User: The target is the catalytic subunit of bacterial molybdopterin synthase: MATVGMDFCELTTGPINVNLVARRVVPPECGATVTLDGYARRFTKVKTTGEIRETLYLEYEAYEGMALKEMRKLIDAAHSKFEISNIGIVHRTGKLEIGETSVVISVAAPHRKDAFAACEWLIKELKQTVPIWKKEVYADGEAWSEGEAAS

The starting design is a minibinder of 68 residues: QLNKAERKEAMRQLKIAAEMANKLKDTPESRRLKKELEELFAKNAKNQLDPDELTKLFLEIKKAIGGQ

The predicted pose of the binder on its target:
């Protein structure tokens, strides 16, 4: 149920206000918030060759209704797995320039250990279960990828 | 059941998935994924598409692209 601070998930075509996402999850009683700010990197290592490629910009595509449904399922699952208060997930779609935020996950919890654990779990699951594509556009071509890896 | 707007979005997603699937190497797995995709196109045309099934296939194709 909603409290001061609230669970939410959104898709947006505009810039993400990272601080606002973090503030929306915090009730006054929480002791910790952990926020992941995932953003576009200039250089990408190609997994199969190790080659470093320069990314000019990114494009994200989402199956929006299902992406929101799956993000809601992750929020519900996280509440079952971790002692946390609120979760905010915002993912950008469309064109992103280098350095712009593509995804924010904020977790508010009574204790920092739970906020850290949940946040890490959420980004891993989001990349595996939410129907969002990333297209990386390079100087000499482009490629769809399985999403942003924080490996 | 999908309404009119939802079927249009599913069609858009099916077309993206087809574009990606056509970039896969020709293997038994990629042929299976393409066959399932053809079945989902047909289901969408009959207003019988299950969006969870499309989401699952979408993610399978995404994973296959990342593994090449």

Where do they meet?

Model: The binder's first helix lies against target Glu61, Ala62, Tyr63, Trp133 and Trp144. Its third helix shares target Tyr63 and Trp133 and also reaches target Met66, Lys69, Glu146 and the stretch from Lys127 to Ile132. The site thus combines aromatic surfaces, charged side chains and accessible backbone. All structures and outcomes here are computed, not measured in experiments.

User: What happens with glutamine in place of the binder's Phe58?

Model: That design ranks far lower than the start, which remains the running best. Phe58, on the third helix, rests against target Trp133. With glutamine, the binder cannot be placed reliably, so the cost of trading a nonpolar ring for an amide is only an inferred explanation.

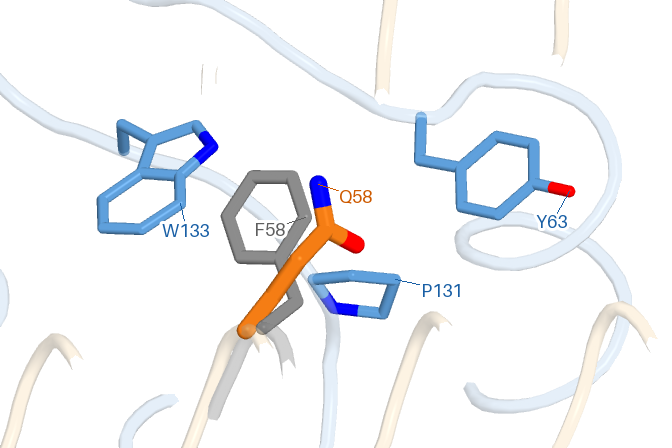
Glutamine (orange) in place of binder Phe58 (gray), overlaid on the earlier pose, with target Tyr63, Pro131 and Trp133 (blue). These views use one predicted model apiece and draw its polar contacts as dashes; the text goes by what most predictions agree on, which may be fewer bonds.

User: And leucine in place of binder Phe58?

Model: It is also far inferior to the start by the score. No dependable pose emerges to show what replaces the ring's contact with target Trp133. Being hydrophobic is apparently not enough here.

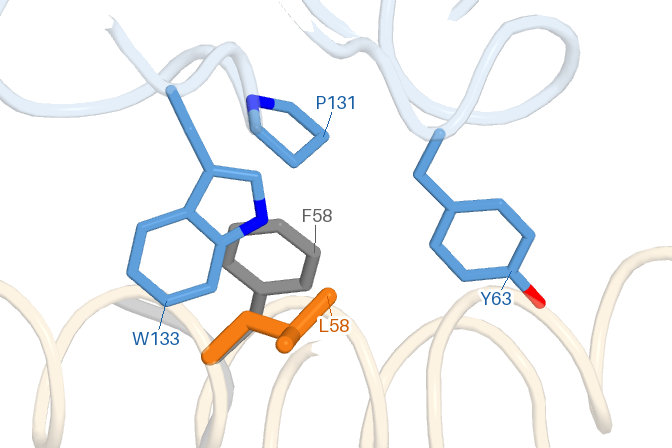
Leucine in place of binder Phe58, overlaid on the earlier pose, with target Tyr63, Pro131 and Trp133.

User: What about valine in place of binder Thr55?

Model: This design is predicted to bind far better and becomes the running best. Threonine, on the third helix, touches target Pro131, while valine reaches target Tyr63 and Met66 too. The two are similar in size, so exchanging a hydroxyl for a methyl probably suits this nonpolar patch.

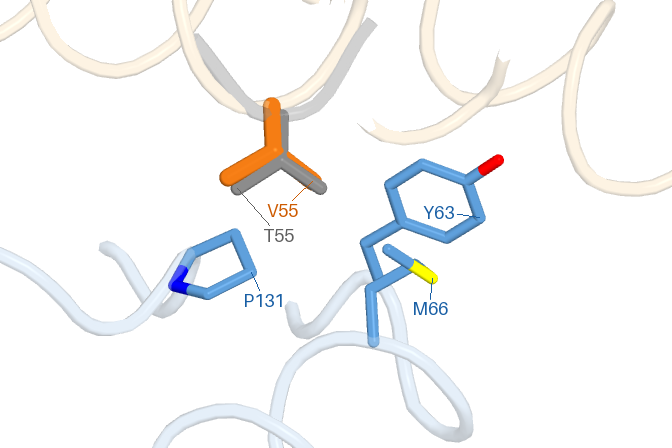
Valine in place of binder Thr55, with target Tyr63, Met66 and Pro131.

User: With Val55 kept, how does glutamine in place of binder Lys23 fare?

Model: It ranks far higher, so Gln23 joins Val55 in the running best. Lysine at this first-helix position has no lasting target contact. Glutamine lies against target Ala143 and Trp144 and hydrogen-bonds to the latter's backbone, suggesting that a neutral side chain settles more readily on this strand. Meanwhile, target Trp133 gains contact with binder Leu59 and loses it with binder Met20.

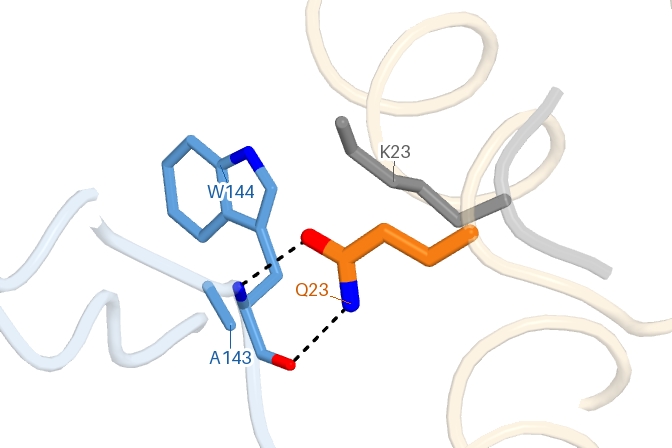
Glutamine in place of binder Lys23, with target Ala143 and Trp144.

User: What does arginine in place of binder Lys62 do?

Model: The mutation is predicted to be harmless but no real help, so lysine stays. From the third helix, both side chains hydrogen-bond to the backbone of target Lys127 and Ile132 and lean on target Trp133 and Glu146. Either long, positive hydrogen-bond donor seems to serve.

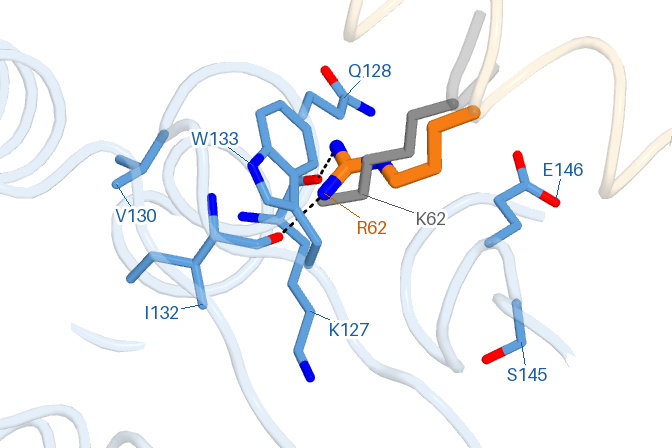
Arginine in place of binder Lys62, with target residues including Lys127, Ile132, Trp133 and Glu146.

User: And phenylalanine in place of binder Arg12?

Model: That is computed to be highly unfavorable against the running best. Arg12, on the first helix, forms a salt bridge with target Glu61 and a hydrogen bond to the backbone of target Ala62. Phenylalanine still touches the glutamate but can make neither polar interaction, which likely explains the drop.

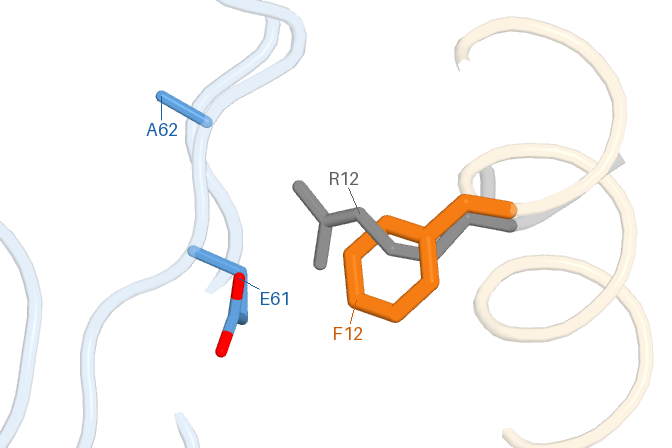
Phenylalanine in place of binder Arg12, with target Glu61 and Ala62.

User: How about leucine in place of binder Gln68?

Model: The design ranks about level with the running best, which is unchanged. The binder's terminal glutamine only grazes target Thr48, and leucine finds no regular partner, so little seems to be at stake.

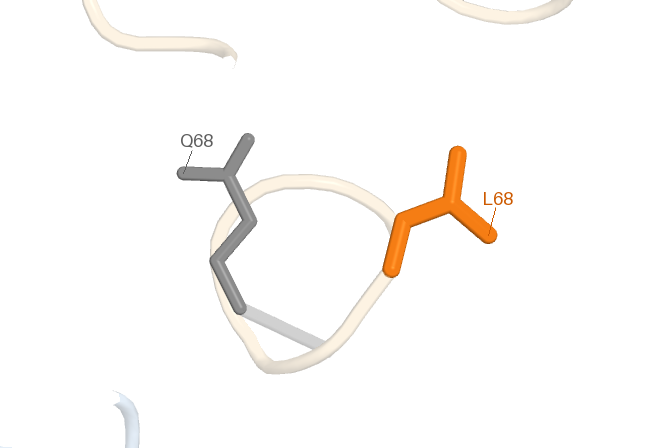
Leucine in place of binder Gln68, with the earlier binder overlaid on the new pose.

User: What comes of asparagine in place of binder Arg12?

Model: It is predicted to bind worse than the running best. Arginine's links to target Glu61 and Ala62 disappear, with nothing steady replacing them. Asparagine is polar, but presumably lacks the reach and charge that this spot favors.

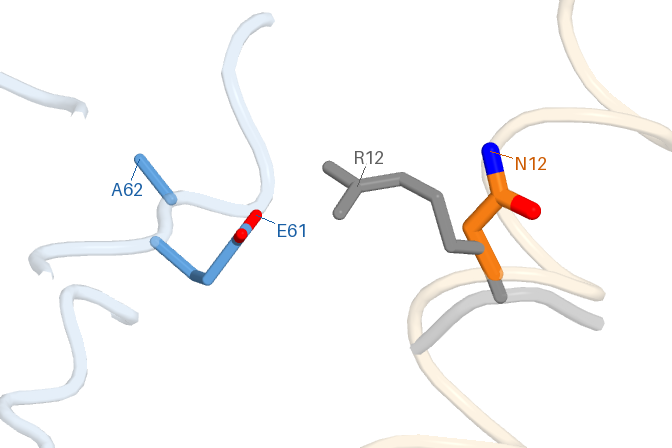
Asparagine in place of binder Arg12, with target Glu61 and Ala62.

User: And histidine in place of binder Gly66?

Model: By the score it is roughly equal to the running best, so glycine stays. Near the end of the third helix, glycine just brushes target Lys47 and Glu146. Histidine rests against that glutamate, but the fuller contact brings no evident benefit.

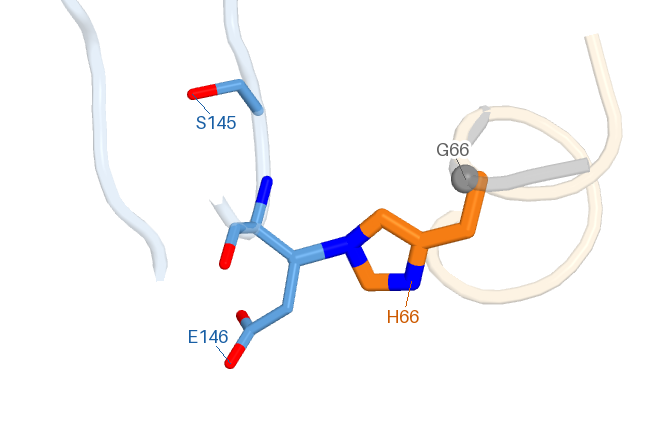
Histidine in place of binder Gly66, with target Ser145 and Glu146.

User: What about tyrosine in place of binder Met20?

Model: This mutation is computed to be about neutral and is not carried forward. Methionine, on the first helix, touches target Trp144, whereas tyrosine spans both target Trp133 and Trp144. There appears to be room for a ring, though no particular reward for one.

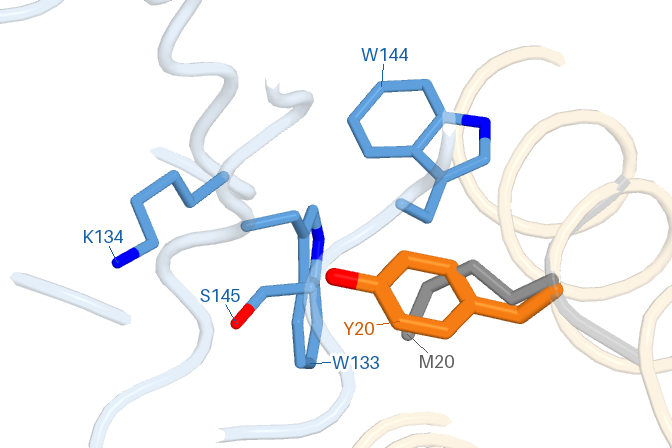
Tyrosine in place of binder Met20, with target Trp133, Lys134, Trp144 and Ser145.

User: How does isoleucine in place of binder Phe58 compare?

Model: It ranks far below the running best. Isoleucine fails to hold the contact with target Trp133, the binder shifts, and binder Lys62 loses its hydrogen bond to the backbone of target Ile132. A shorter, branched side chain may be unable to reach the tryptophan properly.

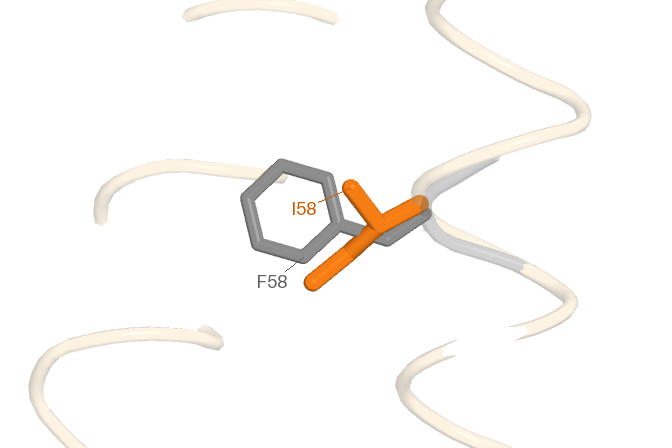
Isoleucine in place of binder Phe58, with the earlier binder overlaid on the new pose.

User: And isoleucine in place of binder Gln23?

Model: That design is inferior to the running best by the score. Glutamine's contact with target Ala143 and hydrogen bond to the backbone of target Trp144 are gone, and isoleucine only skims the tryptophan. Branching close to the helix may keep it from lying against the strand.

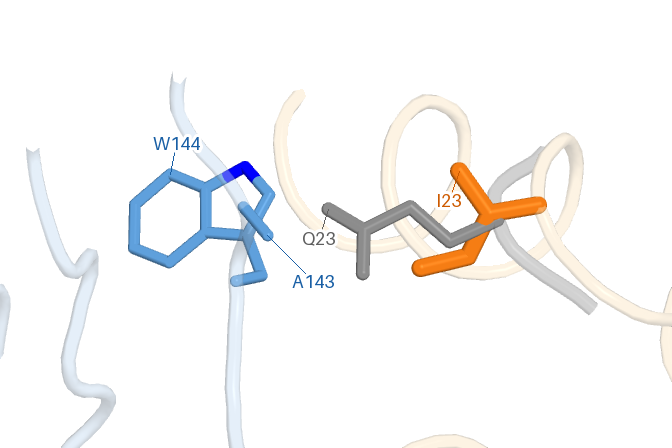
Isoleucine in place of binder Gln23, with target Ala143 and Trp144.

User: What happens with phenylalanine in place of binder Lys62?

Model: The mutation is predicted to be harmful. The ring touches target Trp133, Ser145 and Glu146 but cannot donate lysine's hydrogen bonds to the backbone of target Lys127 and Ile132. Binder Met20 and Ile65 gain contacts with target Trp133 and Trp144, respectively, which apparently do not make up for the lost bonds and charge.

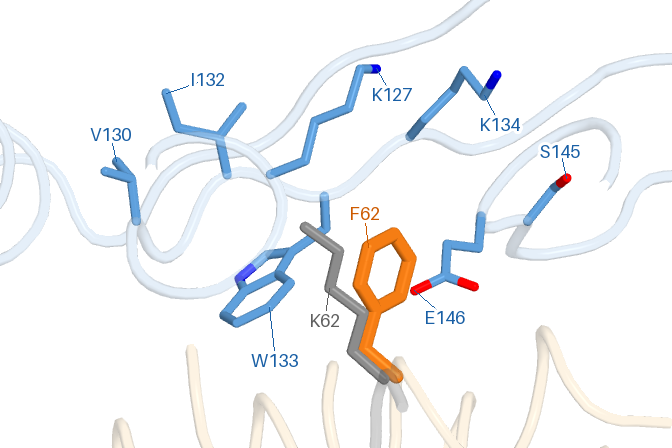
Phenylalanine in place of binder Lys62, with target residues including Lys127, Ile132, Trp133, Ser145 and Glu146.

User: And tryptophan in place of binder Met20?

Model: This design ranks lower than the running best. Beyond methionine's contact with target Trp144, tryptophan reaches target Trp133, Ser145 and Glu146. However, binder Gln23 leaves target Ala143, and binder Lys62 loses its bond to target Ile132. The bulky double ring may crowd its neighbors.

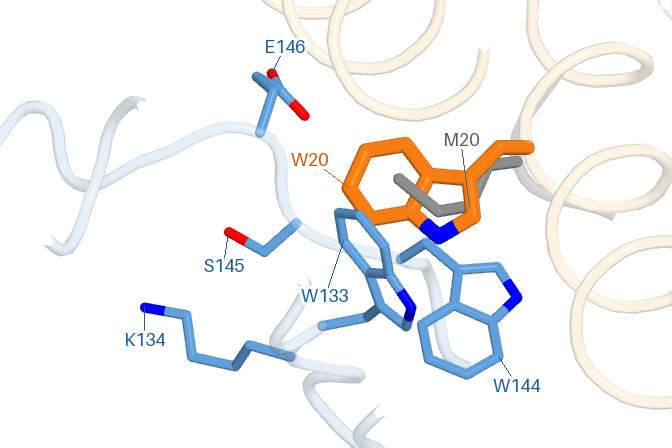
Tryptophan in place of binder Met20, with target Trp133, Lys134, Trp144, Ser145 and Glu146.

User: What does aspartate in place of binder Phe58 do?

Model: It is predicted to bind far worse than the running best. The modelled arrangement is too uncertain to assign contacts. Plausibly, a short, charged side chain that prefers water is a poor substitute for a ring against target Trp133.

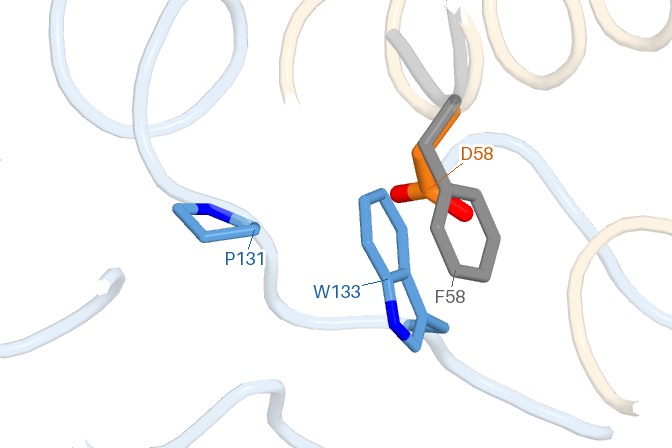
Aspartate in place of binder Phe58, overlaid on the earlier pose, with target Pro131 and Trp133.

User: And methionine in place of binder Phe58?

Model: This is computed to be favorable, and Met58 enters the running best. Like phenylalanine, it rests on target Trp133. Binder Ile16 and Met20 now touch that ring too, and binder Ile65 meets target Trp144, although binder Lys62 loses its bond to target Ile132. Long, nonpolar and unbranched, methionine may fit where leucine and isoleucine do not, while flexing enough to let its neighbors settle.

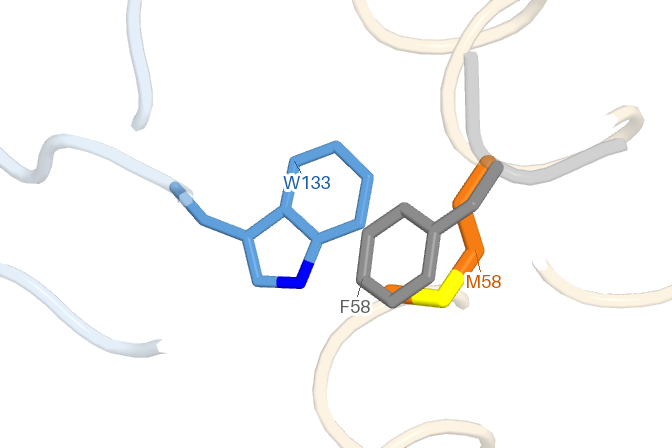
Methionine in place of binder Phe58, with target Trp133.

User: With Met58 kept, what about leucine in place of binder Gln23?

Model: It ranks about the same, so glutamine stays. Leucine keeps contact with target Trp144 but lacks the backbone hydrogen bond and the contact with target Ala143, and binder Ile65 comes away from the tryptophan. Taken with the isoleucine design, this suggests that lying snugly on target Trp144 matters more at this position than the hydrogen bond.

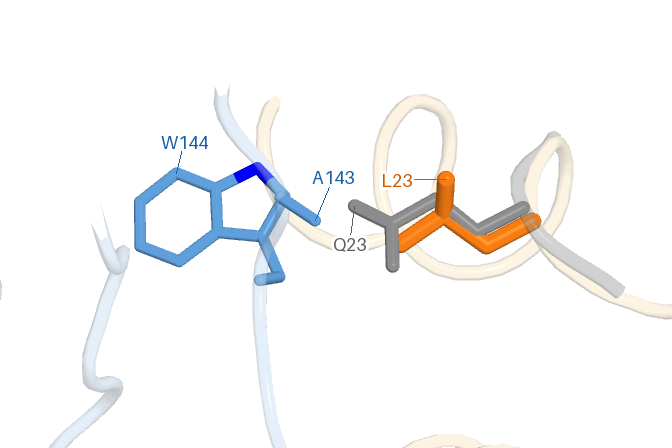
Leucine in place of binder Gln23, with target Ala143 and Trp144.

User: How does glutamine in place of binder Gly67 fare?

Model: It is predicted to make little difference and is not kept. Glycine, at the tip of the third helix, has marginal contact with target Thr48, and glutamine has no consistent partner. The backbone of binder Gln68 also loses a hydrogen bond to that threonine, at no apparent cost.

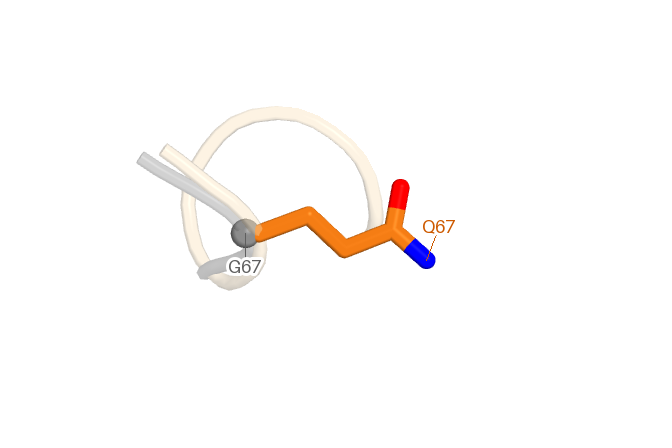
Glutamine in place of binder Gly67.

User: Which design is best overall?

Model: The one combining valine in place of binder Thr55, glutamine in place of Lys23 and methionine in place of Phe58. It is predicted to bind far better than the start, and its interface is modelled with confidence.

Its sequence is: QLNKAERKEAMRQLKIAAEMANQLKDTPESRRLKKELEELFAKNAKNQLDPDELVKLMLEIKKAIGGQ

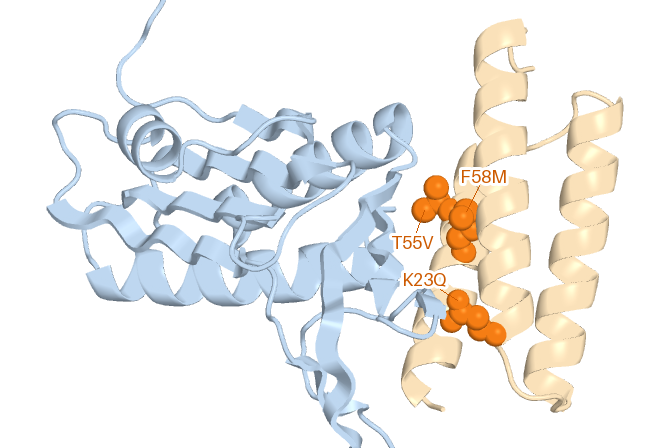
The whole final complex, with the target in pale blue, the binder in pale orange and the side chains that differ from the start as orange spheres.

User: What does this target want from a binder?

Model: The predictions favor well-fitted nonpolar contacts flanked by polar anchors. At binder position 55, valine suits the patch formed by target Tyr63, Met66 and Pro131. At position 58, methionine leads against target Trp133, followed by phenylalanine. Against target Trp144, they favor glutamine or leucine at binder position 23 and methionine or tyrosine at 20. The preferred anchors are long and positive: arginine at binder position 12 for target Glu61 and Ala62, and lysine or arginine at 62 for the target backbone around Lys127.

They argue against leucine, isoleucine, glutamine or aspartate at binder position 58, threonine at 55, lysine or isoleucine at 23, tryptophan at 20, and the uncharged replacements tried at either anchor. The mutations at binder positions 66 to 68 matter little, and extra contact alone does not ensure better predicted binding.